Engineer: This site mixes greasy side chains, exposed strand backbone and charged groups, so a binder has to cover the first while finding partners for the rest. Our binder is a 64-residue minibinder, and the target is an alphaproteobacterial protein containing a ribosomal protein eL8/eL30/eS12/Gadd45 domain.

The target sequence is: MEKISKYSCSLTGNLYCIKQMLLFREMNNILVCDVNAKITEKGIWCNPNREDIEKAIKKKVFDTLLNKKLKIPSFFLENIENNLKYKVLNLIGLSKKAGFLEIGYEKVLKSVKNNTVDVVLIAKGTDKMNSLFIEKNDKDKVLLNKYFTSEEIGKAIGYKKVLCVALIVSKLSNALKLDFYRLNKFKLN

The starting binder is: MSEYEYLMIQVKAGQVDEVFAQVLFALEDEIKKGNPKKIKKYIKMLKKAQGDPEKLKEILKKLQ

Co-folded model of the target and the binder:
Amino acid sequence: MEKISKYSCSLTGNLYCIKQMLLFREMNNILVCDVNAKITEKGIWCNPNREDIEKAIKKKVFDTLLNKKLKIPSFFLENIENNLKYKVLNLIGLSKKAGFLEIGYEKVLKSVKNNTVDVVLIAKGTDKMNSLFIEKNDKDKVLLNKYFTSEEIGKAIGYKKVLCVALIVSKLSNALKLDFYRLNKFKLN
Amino acid sequence: MSEYEYLMIQVKAGQVDEVFAQVLFALEDEIKKGNPKKIKKYIKMLKKAQGDPEKLKEILKKLQ
């Protein structure tokens, strides 16, 4: 059965798709967030809400749930954000290598018009690209990106700057949407 | 615990890619030599280079 089941967040009890959550486990009494965990991995599955995780650390919720006194460094949350950021950028790079990435405004627009696009990522601060996609009622395919700059997107694929990219339908584009969701949820103020 | 020690746990937990891990392994010799200033410098560079494969390769080359 292919239906996505909801799983309980260990911190709040609220229900989420497990692919949208983060796995926490311990290694040598050190708390680890495993952003690459398979859905069958055992551990503490949490909604990627930064504030909930911060509260859990302060109240030693992870220590209680894992029945251990854990080492949790001050840079733990920064590390989670960096790992999620890198996961997204790596998927963009892999998509280029696999031939599933369209680069730049003209190619992205052509792919949207041809209806071959799964998702569009526009560099932070590039508002004119968003207005063009509204006419096609394709705004649902454009990620709300308040995070990645043109330099960051460019560097992931060997360029200095890239204003926008489109991912063609593939397992890579689906993985990117899930990882981008988790990054946005973790980074939201 | 140091940030280097935590990043090595990230390597063992499969949370980083190969080139990132190679930089961390290359720094192991500097830890044995007792060069904490150099370790802090490269950890900062490594974190900024995450998601930039060419920069990661440049950092690794400097440590050879």

Analyst: Every structure and effect here is computed, and none rests on a binding measurement. The binder's first helix lies across the target's strand residues M27 and I30 and nearby F75, F76 and N79. The following loop meets the target's D34 to N36, while the third helix and the loop after it reach the target's E78, Y86 and K155.

Engineer: True or false: the binder mutations Q15M and V23I together would boost affinity.

Analyst: False; predicted affinity falls sharply. The binder's loop residue Q15 hydrogen bonds to the target's D34 and the backbone of V35, which methionine's side chain cannot replicate. V23, in the second helix, has no lasting target contact. The candidate has no reliable placement, and although the lost amide is a plausible cause, the mutations are not separated.

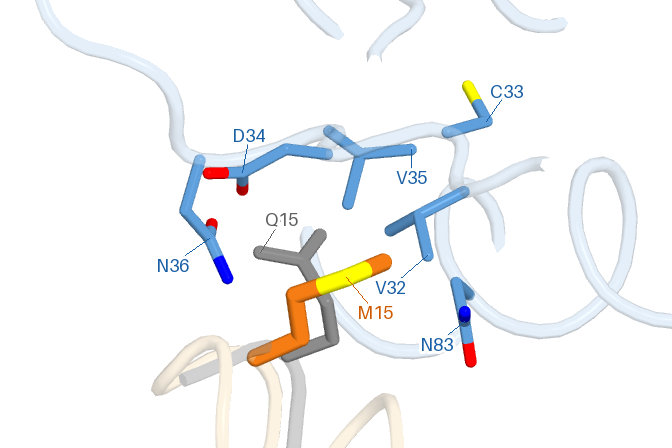
Q15M is shown near the target's D34, V35 and N36, with the old side chain gray, the new one orange and target residues blue. Here and below, any dashes link polar atoms that lie close in one sampled model; the text goes by what most predictions agree on, which may be fewer bonds.

Engineer: Is the V19L candidate predicted to bind more strongly?

Analyst: No, it appears comparable. Neither valine nor leucine at this second-helix position holds a steady contact with the target, so the extra carbon presumably has little to offer the interface. The starting binder remains the best design so far.

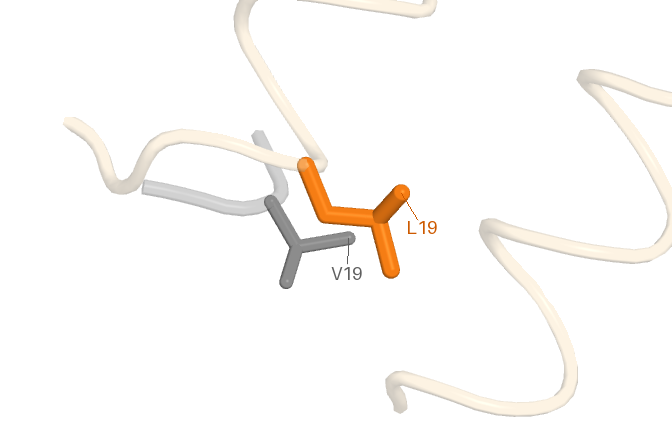
V19L is shown with no target residue close enough to draw.

Engineer: What would you expect E3Y with I9A to do to binding?

Analyst: Probably weaken it greatly. In the binder's first helix, E3 rests against the target's F75 and I9 against its I30. Alanine removes most of a hydrophobic side chain, and tyrosine adds a bulky ring. Either could be responsible, and the modelled complex is too uncertain to say.

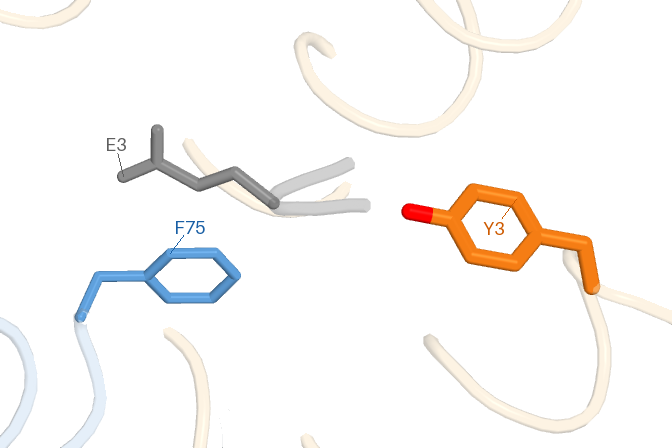
E3Y is shown by the target's F75, with the variant laid onto the earlier design's pose.

Engineer: If K47Y were the only difference from the best design so far, would binding stay the same?

Analyst: No, it is predicted to drop steeply. K47, in the binder's third helix, forms a salt bridge with the target's E78. No dependable pose emerges with tyrosine, which suggests that a neutral ring is a poor substitute for a flexible, positive side chain here.

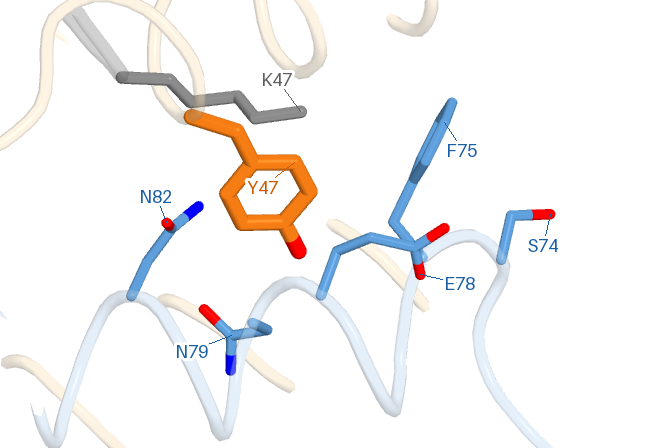
K47Y is shown near the target's F75, E78 and N82.

Engineer: Do K47R and Q50E make this a weaker binder?

Analyst: Yes, weaker in the prediction. Arginine keeps the charge that pairs with the target's E78 but changes its shape and reach. Glutamate puts a negative charge where the binder's loop residue Q50 lies against the target's Y86. With the pose unresolved, I cannot divide the blame.

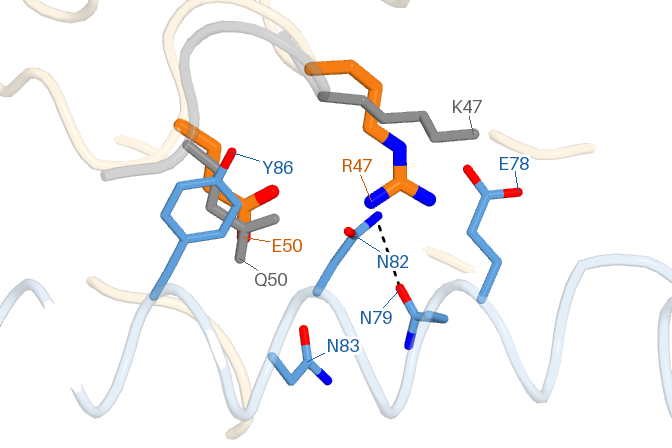
K47R and Q50E are shown near the target's E78, N82 and Y86.

Engineer: We are choosing what to keep. Should the M1L and Y6R candidate bind worse than the best design so far?

Analyst: Yes, it is expected to bind worse. The binder's M1 touches the target's I30, K71 and P73. Its Y6, in the first helix, nestles among the target's I30, P73, F75, F76 and N79 and hydrogen bonds to the backbone of L31. A charge probably suits that largely hydrophobic pocket poorly, but the new placement is uncertain and M1L may contribute.

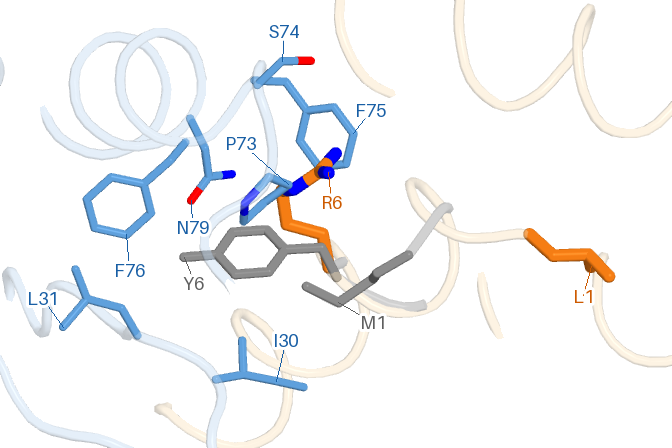
Y6R and M1L are shown near the target's I30, L31, P73 and F75, with the variant laid onto the earlier design's pose.

Engineer: True or false: S2A would raise affinity.

Analyst: False; computed affinity goes down, and the pose becomes unreliable. The binder's S2 only grazes the target's F75, so contacts do not explain this. Serine often caps the start of a helix, and it may do so here.

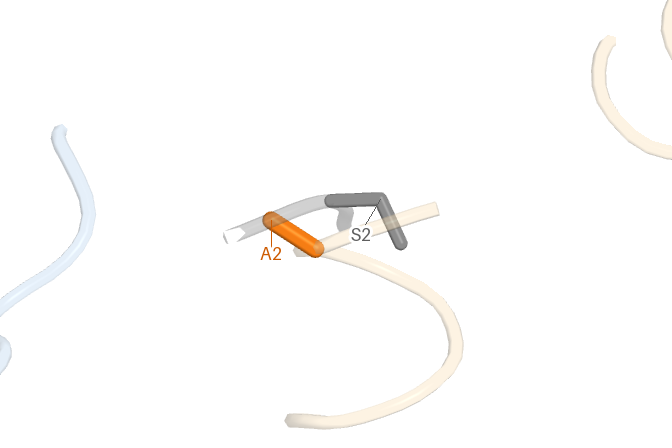
S2A is shown with no target residue near enough to draw.

Engineer: Is the candidate with E3F and A13K predicted to bind more strongly?

Analyst: No, it appears to bind far more weakly. Phenylalanine replaces the binder's glutamate beside the target's F75, and lysine replaces a small first-helix alanine touching the target's M27. A charge against that hydrophobic strand could be costly, as could the new ring, but there is no trustworthy pose to judge from.

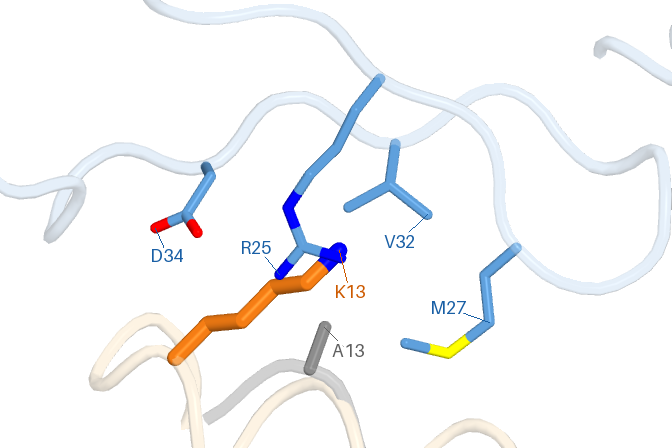
A13K is shown near the target's R25, M27 and V32, with the variant laid onto the earlier design's pose.

Engineer: What should A13L with I31V do to binding strength?

Analyst: Probably strengthen it. Where the binder's A13 touches only the target's M27, leucine also reaches V32. The binder's Q15 trades its hydrogen bond to the target's D34 for one to the backbone of C33, and now packs against V35. Binder position 31, in the second helix, makes no steady target contact either way. Better hydrophobic filling by leucine is the likely explanation, though it is not isolated. Both mutations carry forward in the best design so far.

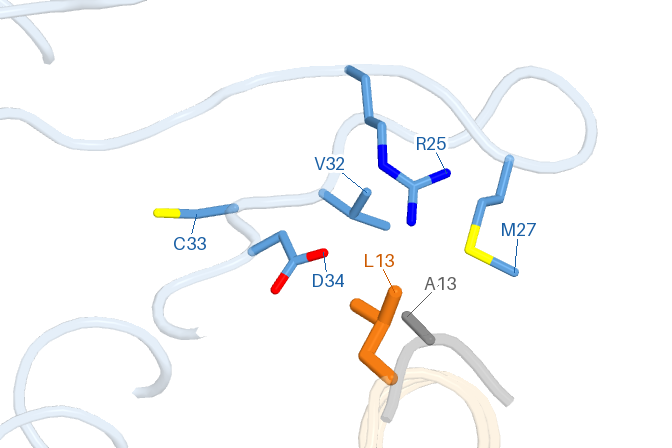
A13L is shown beside the target's M27 and V32.

Engineer: With G14Y as the only further difference, would binding stay the same?

Analyst: No, a large decrease is predicted. The binder's G14 sits in the loop after the first helix, its backbone hydrogen bonded to the target's N36. Glycine permits turns that other residues resist, so tyrosine may distort the loop or crowd the target. The candidate finds no convincing pose.

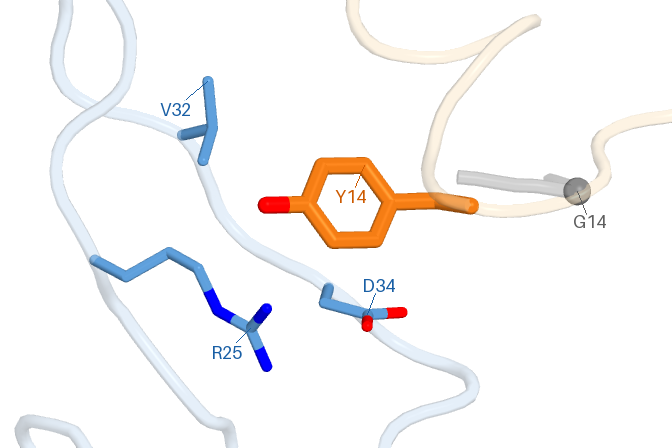
G14Y is shown near the target's R25, V32 and D34.

Engineer: Does Q15D make this a weaker binder?

Analyst: Yes, it is modelled as weaker. The binder's Q15 hydrogen bonds to the target's backbone at C33 and V35. Aspartate keeps the V35 bond and adds bonds to N36, but loses C33 and brings a negative charge close to the target's D34. Shorter reach and repulsion may outweigh the new contacts.

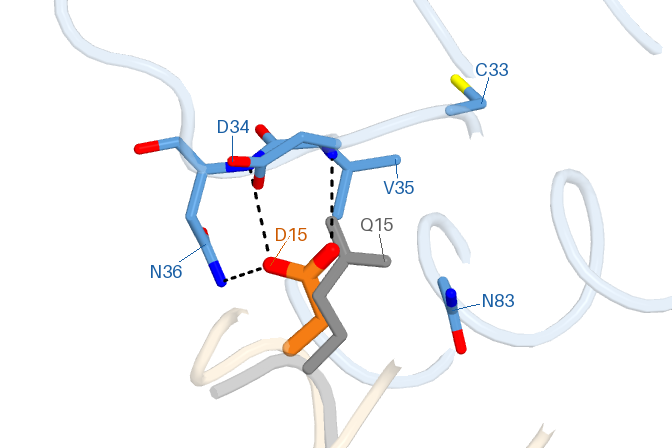
Q15D is shown among the target's C33, D34, V35 and N36.

Engineer: For the next keep-or-drop decision, should Q50V bind worse than the best design so far?

Analyst: No, it is predicted to bind better. The binder's Q50 lies against the target's Y86, while valine touches both Y86 and K85. The binder's K47 also gains packing against the target's E78. A compact nonpolar group seems to suit the aromatic ring and the lysine's hydrocarbon stem. Q50V joins A13L and I31V in the best design so far.

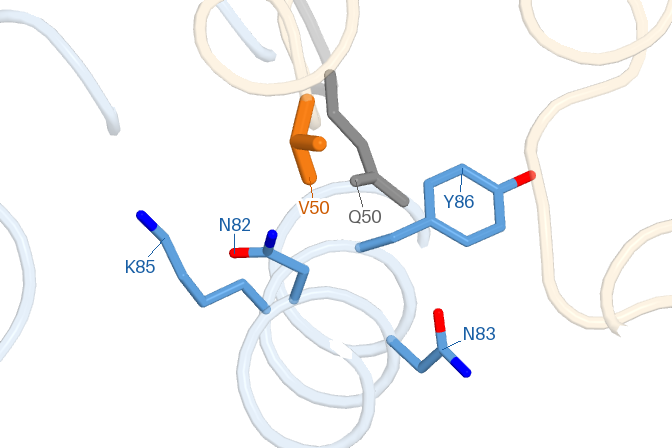
Q50V is shown beside the target's K85 and Y86.

Engineer: True or false: E3R with L7Q would boost affinity.

Analyst: False; predicted affinity goes far down. The binder's E3 touches the target's F75 and sits near the like-charged E78, so arginine looks attractive on charge alone. L7 only brushes the target's N79, but a polar replacement might unsettle the binder's first helix. Without a credible pose, the cause stays open.

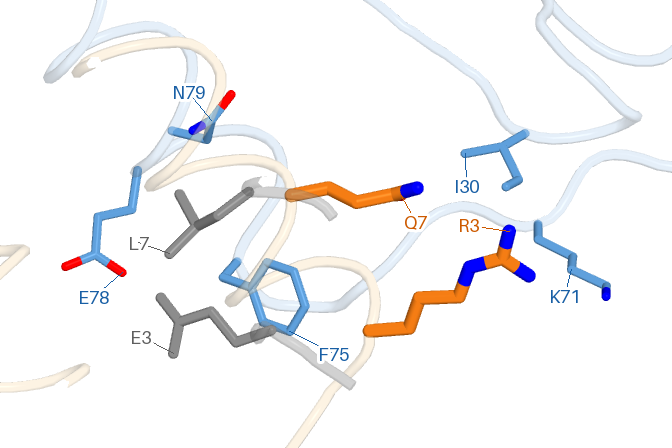
E3R and L7Q are shown near the target's F75, E78 and N79, with the variant laid onto the earlier design's pose.

Engineer: Is the S2I candidate predicted to bind more strongly?

Analyst: No, it appears to bind more weakly. Unlike serine, isoleucine packs against the target's K71, I72 and P73, and the binder's L7 and I9 pick up the target's F75 and V32. However, the binder's M1 leaves the target's I30, and its Y6 swaps the L31 backbone hydrogen bond for one to N79. The helix seems to shift unfavorably. As with alanine, losing a serine cap could be involved.

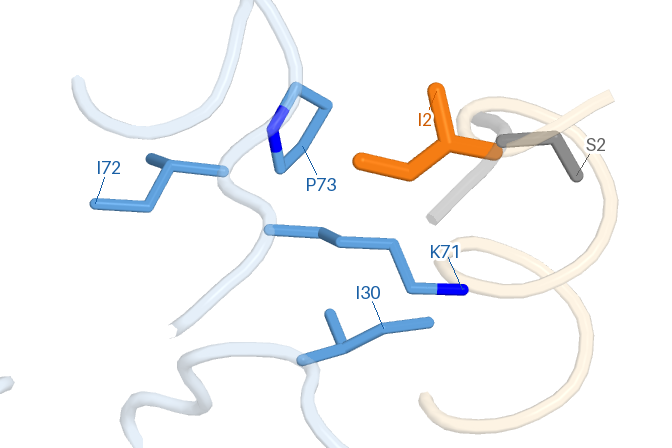
S2I is shown near the target's K71, I72 and P73, with the old binder laid onto the new pose.

Engineer: What would you expect from Q15N with K47I?

Analyst: Probably much weaker binding. Asparagine bonds to the target's D34 and N36 in place of the C33 and V35 backbone. Isoleucine touches the target's F75 and E78 and makes a backbone hydrogen bond to N82, but the salt bridge is gone. The binder's Y6 also loses its bond to the target's L31. This pair alone cannot show which mutation matters more.

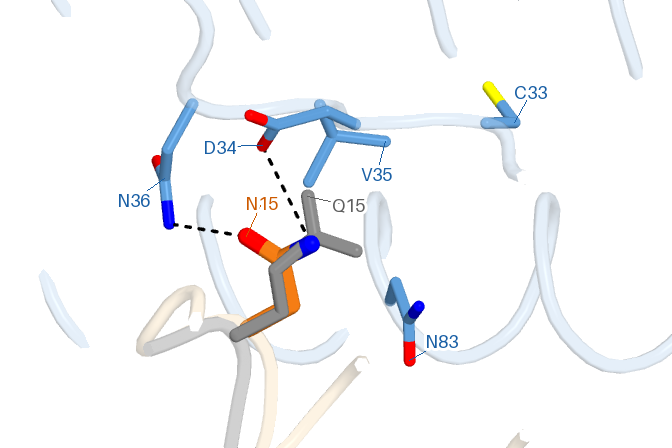
Q15N, from the candidate also carrying K47I, is shown near the target's D34, V35 and N36.

Engineer: If Q15N were the only difference from the best design so far, would binding stay the same?

Analyst: No, it is computed to decrease. Asparagine keeps the bond to the target's C33 backbone and gains N36 and N83 contacts, but loses the V35 backbone bond and the packing on D34. The binder's I9 also leaves the target's I30. Glutamine's extra length apparently matters. The loss is smaller than for the pair, suggesting that K47I adds damage of its own.

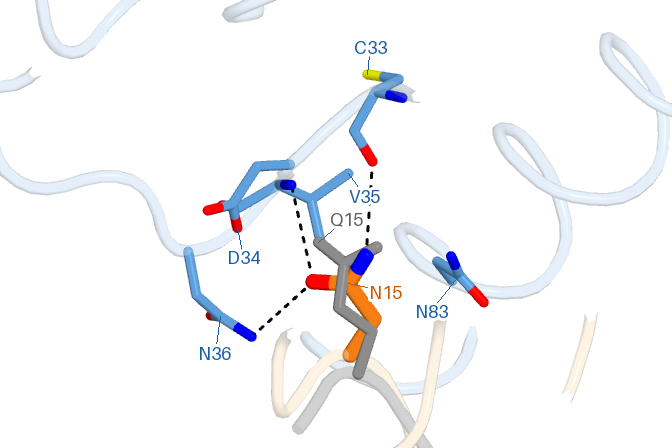
Q15N alone is shown near the target's C33, V35, N36 and N83.

Engineer: Which design comes out best overall?

Analyst: The one carrying A13L, I31V and Q50V. It is predicted to bind far better than the starting binder, with a confidently modelled interface.

Its sequence is: MSEYEYLMIQVKLGQVDEVFAQVLFALEDEVKKGNPKKIKKYIKMLKKAVGDPEKLKEILKKLQ

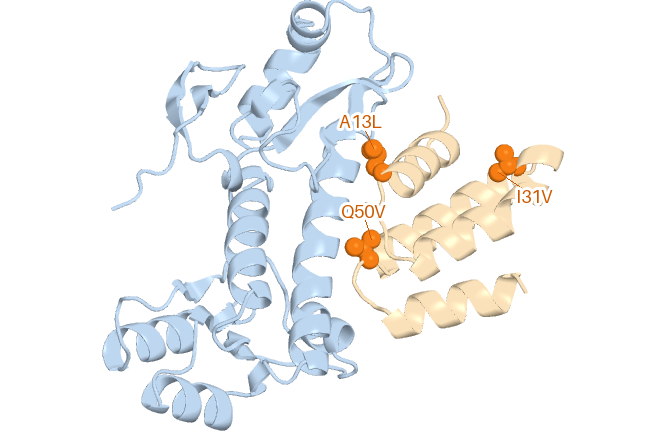
The final complex is shown with the target pale blue, the binder pale orange and the side chains that differ from the start as orange spheres.

Engineer: So what does this target want from a binder?

Analyst: The predictions favor a first helix that lays Y6, I9 and L13 over the target's hydrophobic patch from M27, I30 and V32 to F75 and F76, with Y6 bonded to the target's L31 backbone and Q10 to its N83. The support for Y6, I9 and L13 comes from contacts and paired mutations. Single mutations argue more directly for serine at binder position 2, glycine at 14, a full-length glutamine at 15 to bridge the target's backbone, lysine at 47 opposite the target's E78, and a compact hydrophobe at 50 against its K85 and Y86.

They disfavor bulk at binder position 14, a shorter or acidic side chain at 15, and giving up the salt bridge at 47. Every candidate that replaces the binder's E3 or puts a charge on the hydrophobic patch also fares worse, though always alongside another mutation. New contacts alone do not ensure a predicted gain when established backbone hydrogen bonds are lost.